The target is D,D-heptose 1,7-bisphosphate phosphatase from a Nitrospirota bacterium.

Target sequence: MLMGSCLYKNVTVFLDRDGTLNHDIGYLTSPEELILFDGVLEAIARLKESGSRLVLVTNQSAIGRGQMNLADLERIHRHLADMLLTKGIRFDGIFFCPHHPDAGCYCRKPNPGLIEQAVSRLGVDVRRSYVVGDKCIDMELAQNVGAIGVLVTTSLFSREALRAIEAGRLRVEKVAATLLEAADWIIHDVRHRVWA

Starting minibinder: MKTEKEIKIEELKKEIKEEIKKNGDKINSEELLELIEELLELVGISLEDIVDKLADNGYKISSDDFLAYLKKMTQEAWQIMINYIDKH

Predicted starting complex, target first:
Amino acid sequence: MLMGSCLYKNVTVFLDRDGTLNHDIGYLTSPEELILFDGVLEAIARLKESGSRLVLVTNQSAIGRGQMNLADLERIHRHLADMLLTKGIRFDGIFFCPHHPDAGCYCRKPNPGLIEQAVSRLGVDVRRSYVVGDKCIDMELAQNVGAIGVLVTTSLFSREALRAIEAGRLRVEKVAATLLEAADWIIHDVRHRVWA
Amino acid sequence: MKTEKEIKIEELKKEIKEEIKKNGDKINSEELLELIEELLELVGISLEDIVDKLADNGYKISSDDFLAYLKKMTQEAWQIMINYIDKH
Repeated sequence: MLMGSCLYKNVTVFLDRDGTLNHDIGYLTSPEELILFDGVLEAIARLKESGSRLVLVTNQSAIGRGQMNLADLERIHRHLADMLLTKGIRFDGIFFCPHHPDAGCYCRKPNPGLIEQAVSRLGVDVRRSYVVGDKCIDMELAQNVGAIGVLVTTSLFSREALRAIEAGRLRVEKVAATLLEAADWIIHDVRHRVWA
Repeated sequence: MKTEKEIKIEELKKEIKEEIKKNGDKINSEELLELIEELLELVGISLEDIVDKLADNGYKISSDDFLAYLKKMTQEAWQIMINYIDKH
């Protein structure tokens, strides 16, 4: 039986993109618009170095709305990947919902479809997983799949999530001011949590 | 028959409309945001849904700049938001 670092294996951190990694500008459609928050590359590097898998899960309705196409999104995510490579880091998976919100699809967060794709493709154990995001939908996604929710207060949209937590409508394991704070908390939590 | 909730929704719509009429620097953007957030909570709509709906209609808004945007909010942008809310 593997001890220590093997118990750390099979931990997955699901990351939202807009408002969590990068400034949320409403329909980011080109690589030059992708501006990371300070400390994001360091946060991601710490998570990866600790042994976690990193999986991007993002709603990209700009595609379904006709504001950009799949090739545009591929260029944006290639640019993001290039930034991560400056730290020697790669995402283990990238999953996105391209649909208009009215499409009734299963992949738009907080529906579990993107995480189910990660389970199918990567063998993710959702019970050993964290969902990090700035919006209610990210915390609802965590709740819907039984993952650990971590809210970052990096955008205006976190105000609604904070009110929902206060009112008892939303349960979150950690509220962090930055992705770096969230990353350090996750690393500590993985080492100290009694896993089922 | 109007419930207390429906009455409060109509009062919030009126208050928001009156604040938006002030134009520019006279708009209290923090108060306006609070009114909008209270309205959205009553109807069960997220601010992200509103931002997305506004962007569909050409009003692209960065979350970093949202308070600044509220000082420039037009009656047309307000009407787009209200039409969306009324579907809920």

All structures and outcomes here are computed predictions, not experimental measurements.

## Trial 1: position 37

With p.Glu37Leu, the binder outperforms the starting design in silico and becomes the baseline. Glu37, in helix 2, forms salt bridges with target Arg159 and Arg163, whereas leucine simply packs against Arg163. Binder Glu34 takes over those bridges, and Glu30 also pairs with Arg159. Arginine has a hydrocarbon stem beneath its charged tip, so a nonpolar residue flanked by acids may satisfy both parts.

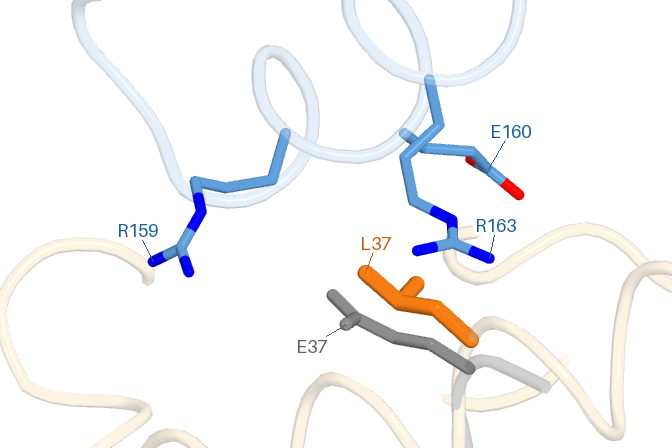
Close-up of p.Glu37Leu, old side chain gray and new one orange, with target Arg159, Glu160 and Arg163 in blue. Only one of the repeated predictions is pictured each time, with dashes for its possible hydrogen bonds; a bond that most other predictions lack is treated as absent in the text.

## Trial 2: positions 33 and 48

The changes p.Leu33Phe/p.Glu48Leu make binding far more likely, by the model, and both enter the baseline. In helix 2, Phe33 keeps leucine's contact with target Arg159 and adds Leu156. In helix 3, position 48 trades a salt bridge with target Arg108 for packing against Phe157. Both plausibly bury more nonpolar surface, though their contributions cannot be separated.

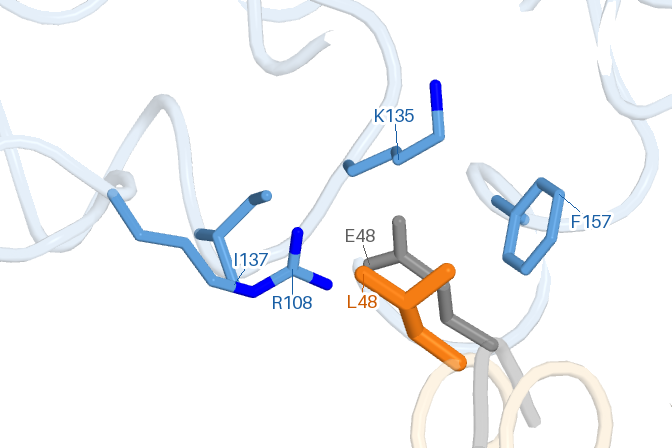
p.Glu48Leu with target Arg108, Lys135, Ile137 and Phe157.

## Trial 3: positions 37 and 67

The p.Leu37Lys/p.Leu67Ala variant greatly underperforms the baseline in silico. Leu37 lies against target Glu160 and Arg163, and Leu67, in helix 4, against target Leu156. The model cannot place the variant reliably, so its contacts are unknown. Either the added charge or the shortened side chain could be responsible.

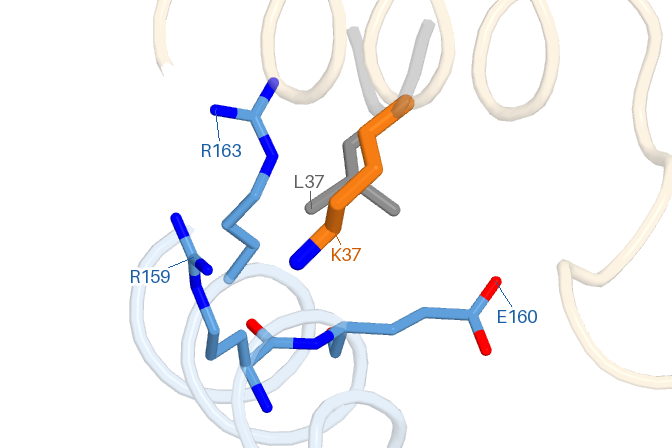
p.Leu37Lys with target Arg159, Glu160 and Arg163.

## Trial 4: position 61

In silico, p.Ile61Val performs about as well as the baseline and is not kept. Both versions of this loop residue only graze target Ile25 and Gly26, so removing one carbon probably costs little.

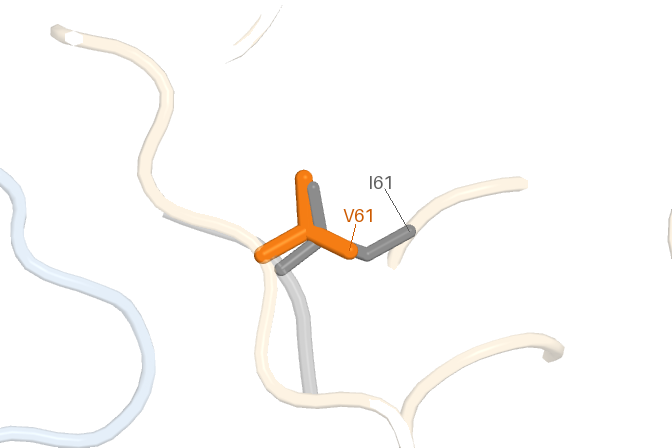
p.Ile61Val, with no target residue close enough to draw.

## Trial 5: positions 52 and 60

By the model, p.Asp52Gln/p.Lys60Ala leaves the binder far less likely to bind. Asp52, in helix 3, forms salt bridges with target Arg65 and Arg108 and a hydrogen bond with Tyr27; neutral glutamine makes only glancing contact. In the binder's loop, Lys60 rests on target Gly26 and Tyr27, while alanine has no lasting contact. Lost charge pairing is a plausible cause, but lost packing may contribute.

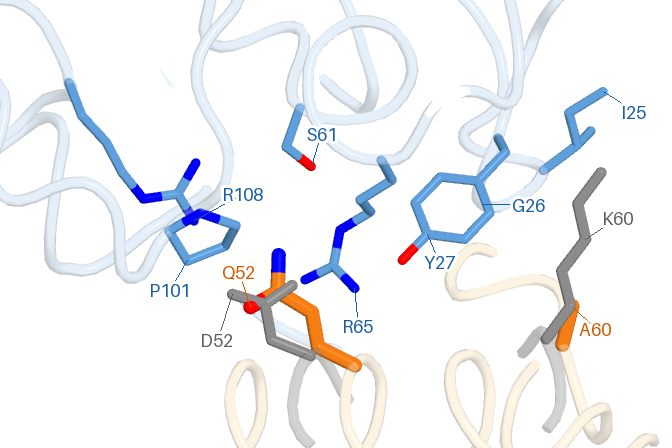
p.Asp52Gln/p.Lys60Ala with target Ile25, Gly26, Tyr27, Ser61, Arg65, Pro101 and Arg108.

## Trial 6: position 37

On its own, p.Leu37Lys underperforms the baseline by a wide margin in silico, again without a dependable binding position. Lysine is therefore enough to account for trial 3, and the effect of binder Ala67 remains unknown. Although target Glu160 is close, a positive charge replacing leucine is probably repelled by Arg159 and Arg163.

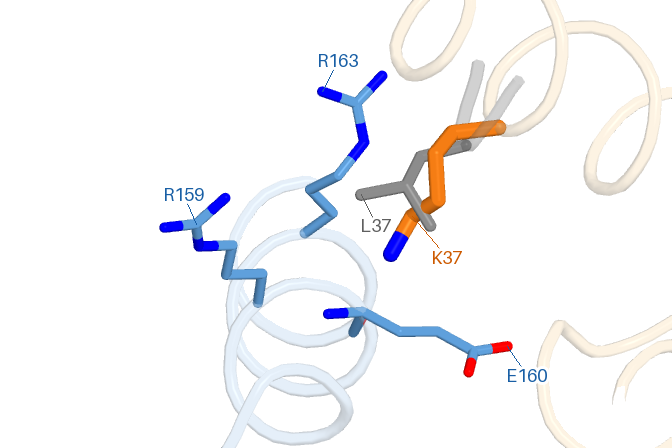
p.Leu37Lys beside target Arg159, Glu160 and Arg163.

## Trial 7: position 41

The change p.Glu41Arg makes binding less likely, by the model. Glu41, in helix 2, pairs with target Arg163 and Arg169. Arginine still packs against Arg169, but puts a positive charge beside both. Binder Glu38 picks up a salt bridge to Arg163, apparently too little to offset the repulsion.

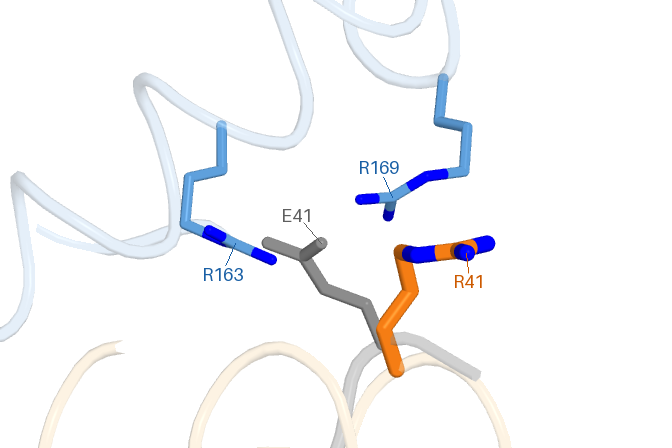
p.Glu41Arg with target Arg163 and Arg169.

## Trial 8: position 47

With p.Leu47Lys, the design falls far short of the baseline in silico. Leu47, in helix 3, packs against target Phe157 and makes a backbone hydrogen bond with Glu160. No trustworthy arrangement emerges for the variant, but burying a charge against an aromatic, nonpolar patch is likely to be costly.

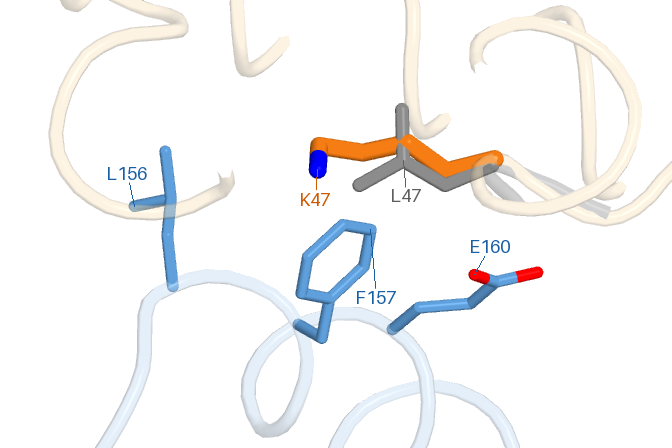
p.Leu47Lys with target Leu156, Phe157 and Glu160.

## Trial 9: position 37

By the model, p.Leu37Asn is much less likely to bind than the baseline. Asparagine still touches target Arg163 but loses Glu160, and binder Glu41 stops packing against Arg163. Since glutamate, lysine and asparagine all trail leucine, this position seems to need nonpolar bulk, and avoiding positive charge is not enough.

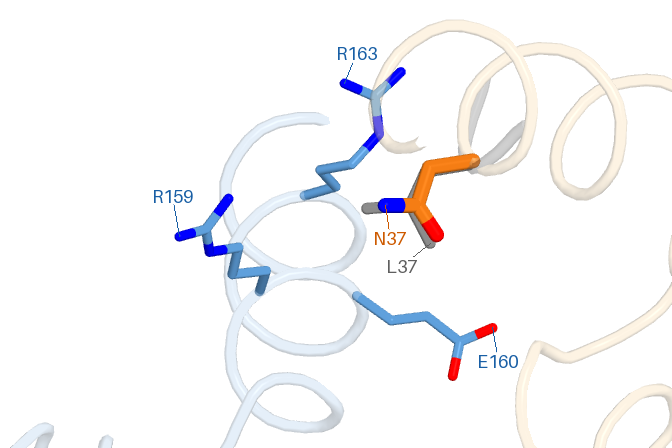
p.Leu37Asn with target Arg159, Glu160 and Arg163.

## Trial 10: positions 30 and 34

The pair p.Glu30Val/p.Glu34Ile heavily underperforms in silico. In the baseline, both helix 2 glutamates pair with target Arg159, and Glu34 also reaches Arg163. The variant's placement is too uncertain to read contacts from. Removing both acids may leave the arginine tips without partners.

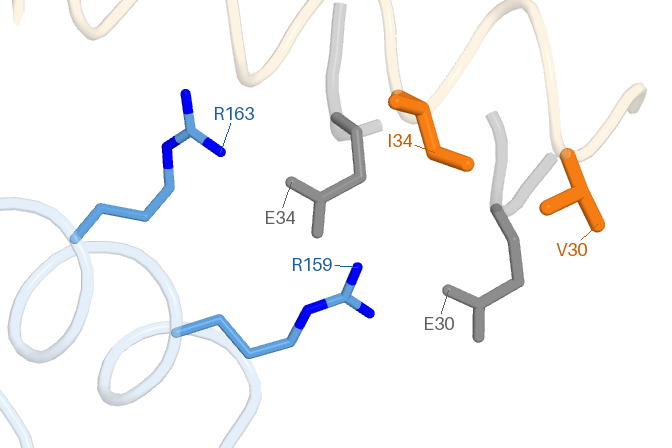
p.Glu30Val/p.Glu34Ile, laid onto the earlier design's pose, with target Arg159 and Arg163.

## Trial 11: positions 30, 33 and 38

Combining p.Glu30Ile/p.Phe33Ile/p.Glu38Gln lowers the modelled likelihood of binding. Ile30 gives up the salt bridge to target Arg159, and Ile33 keeps Leu156 but no longer packs against Arg159. Position 38 only brushes target Arg163 before and after. Reduced coverage of Arg159 may explain the decline, though no single change is isolated.

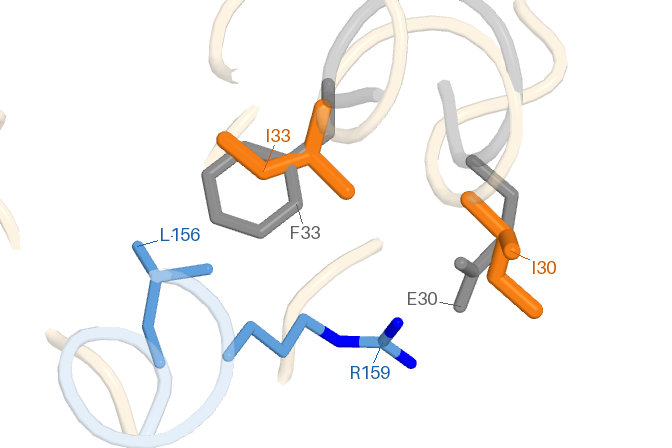
p.Glu30Ile/p.Phe33Ile with target Leu156 and Arg159.

## Trial 12: positions 34, 60 and 62

The p.Glu34Asp/p.Lys60Pro/p.Ser62Gly variant is about as likely to bind as the baseline, by the model, and is not adopted. The shorter Asp34 holds target Arg159 but loses Arg163. Pro60 still packs against target Tyr27, without lysine's hydrogen bond to the Gly26 backbone. Gly62 gives up serine's hydrogen bond to the target Asp24 backbone and its packing on Ile25. These contacts seem dispensable, or are offset by gains such as binder Leu48 reaching target Ile137.

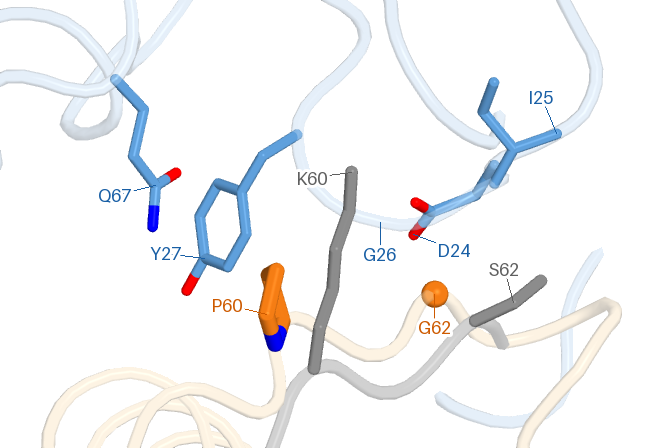
p.Lys60Pro/p.Ser62Gly with target Asp24, Ile25, Gly26, Tyr27 and Gln67.

## Trial 13: positions 34 and 56

In silico, p.Glu34Gln/p.Asp56His underperforms the baseline severely. Gln34 retains a hydrogen bond to target Arg163 in place of the salt bridges. In helix 3, Asp56 pairs with target Arg65 and hydrogen-bonds to His100, whereas histidine only skims Tyr27 and Arg65. Removing an acid near target Asp102 should ease repulsion, but the lost charge pairs apparently matter more. Either change could dominate.

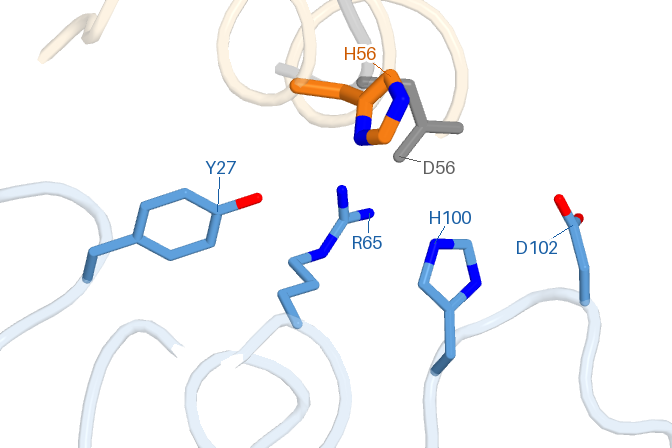
p.Asp56His with target Tyr27, Arg65, His100 and Asp102.

## Trial 14: positions 63 and 67

With p.Ser63Lys/p.Leu67Pro, binding becomes less likely, by the model. Loop residue Ser63 sits against target Asp24 and Phe157, hydrogen-bonding backbone to backbone with Asp24; lysine merely grazes Ile25. Pro67 loses leucine's packing on target Leu156, and binder Asp64 lets go of target His23. Lysine may be too large here, and proline may disturb helix 4.

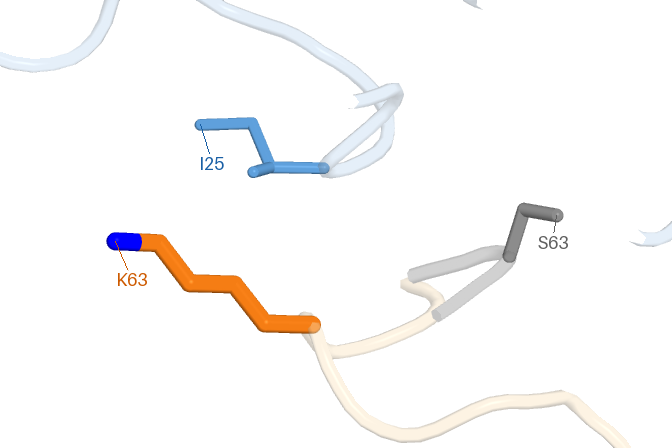
p.Ser63Lys, with the old binder laid onto the new pose, beside target Ile25.

## Trial 15: positions 30, 62 and 63

The p.Glu30Gly/p.Ser62Gly/p.Ser63Ala design outperforms the baseline in silico and replaces it. Gly30 drops the salt bridge to target Arg159, and Gly62 only brushes the target. Ala63 loses serine's hydrogen bond to target Leu156, but keeps the backbone pairing with Asp24, adds further hydrogen bonding to it and still packs against Phe157. Binder Leu48 gains target Lys135 and Ile137.

Smaller loop residues may allow a closer fit, though the credit cannot be divided. Glu30 appears expendable here, which points toward Glu34 as the more important loss in trial 10.

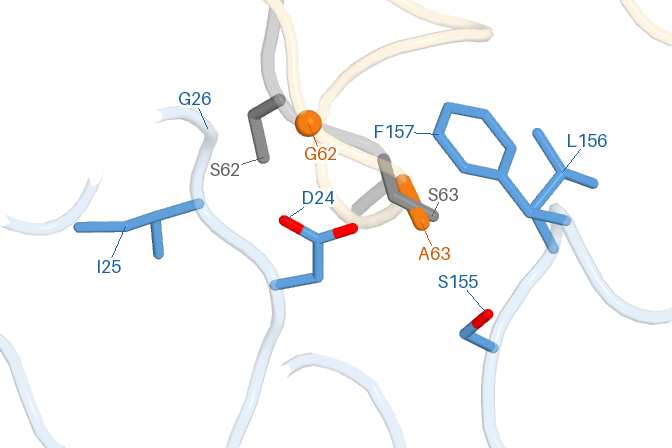
p.Ser62Gly/p.Ser63Ala with target Asp24, Ile25, Gly26, Ser155, Leu156 and Phe157.

## Trial 16: positions 51 and 64

The changes p.Val51Met/p.Asp64His underperform the baseline in silico. Met51, in helix 3, packs against target Phe157 as valine does. In the loop, His64 keeps aspartate's hydrogen bonds with target His23 and Asp24, while its packing shifts from Asp24 to Ile25. These similar contacts explain little, but binder Phe66 loses target Phe157 and Leu48 loses target Lys135, suggesting that the bulkier residues unsettle their neighbours.

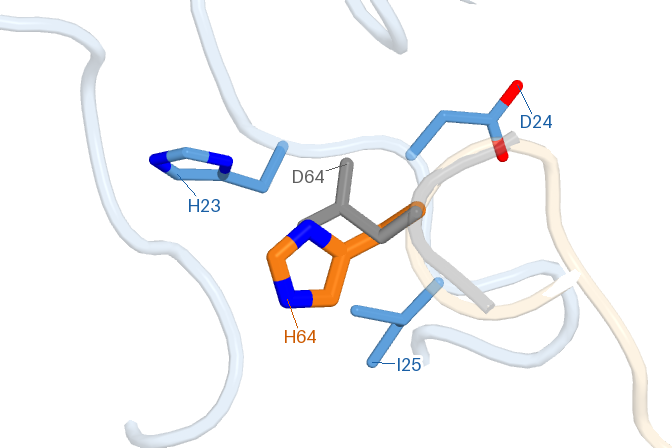
p.Asp64His with target His23, Asp24 and Ile25.

## The final design

The best design comes from trial 15 and carries p.Glu30Gly/p.Leu33Phe/p.Glu37Leu/p.Glu48Leu/p.Ser62Gly/p.Ser63Ala. It far outperforms the starting binder in silico, with a confidently predicted interface.

Final sequence: MKTEKEIKIEELKKEIKEEIKKNGDKINSGELFELILELLELVGISLLDIVDKLADNGYKIGADDFLAYLKKMTQEAWQIMINYIDKH

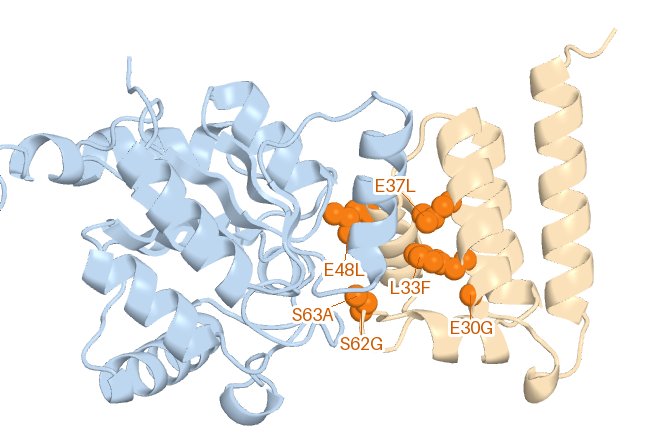
The final complex, target pale blue and binder pale orange, with side chains that differ from the start as orange spheres.

The predictions favor nonpolar cover for target Leu156 and Phe157, supplied by binder Phe33, Leu47, Leu48, Val51, Phe66 and Leu67, together with Leu37 against the stems of target Arg159 and Arg163. Around this, they favor acids facing the target's arginines: binder position 34 for Arg159, Glu41 for Arg163 and Arg169, Asp52 for Arg65 and Arg108, and Asp56 for Arg65. The binder's loop appears best with a small residue at 63 and with the backbone at 63 and 64 paired to target Asp24, while positions 30 and 60 to 62 allow some variation.

The predictions disfavor positive charge at binder positions 37, 41 and 47, and asparagine at 37. With less certainty, because these changes come in combinations, they also argue against neutralizing 34, 52 or 56, adding bulk at 51, 63 or 64, and placing proline at 67.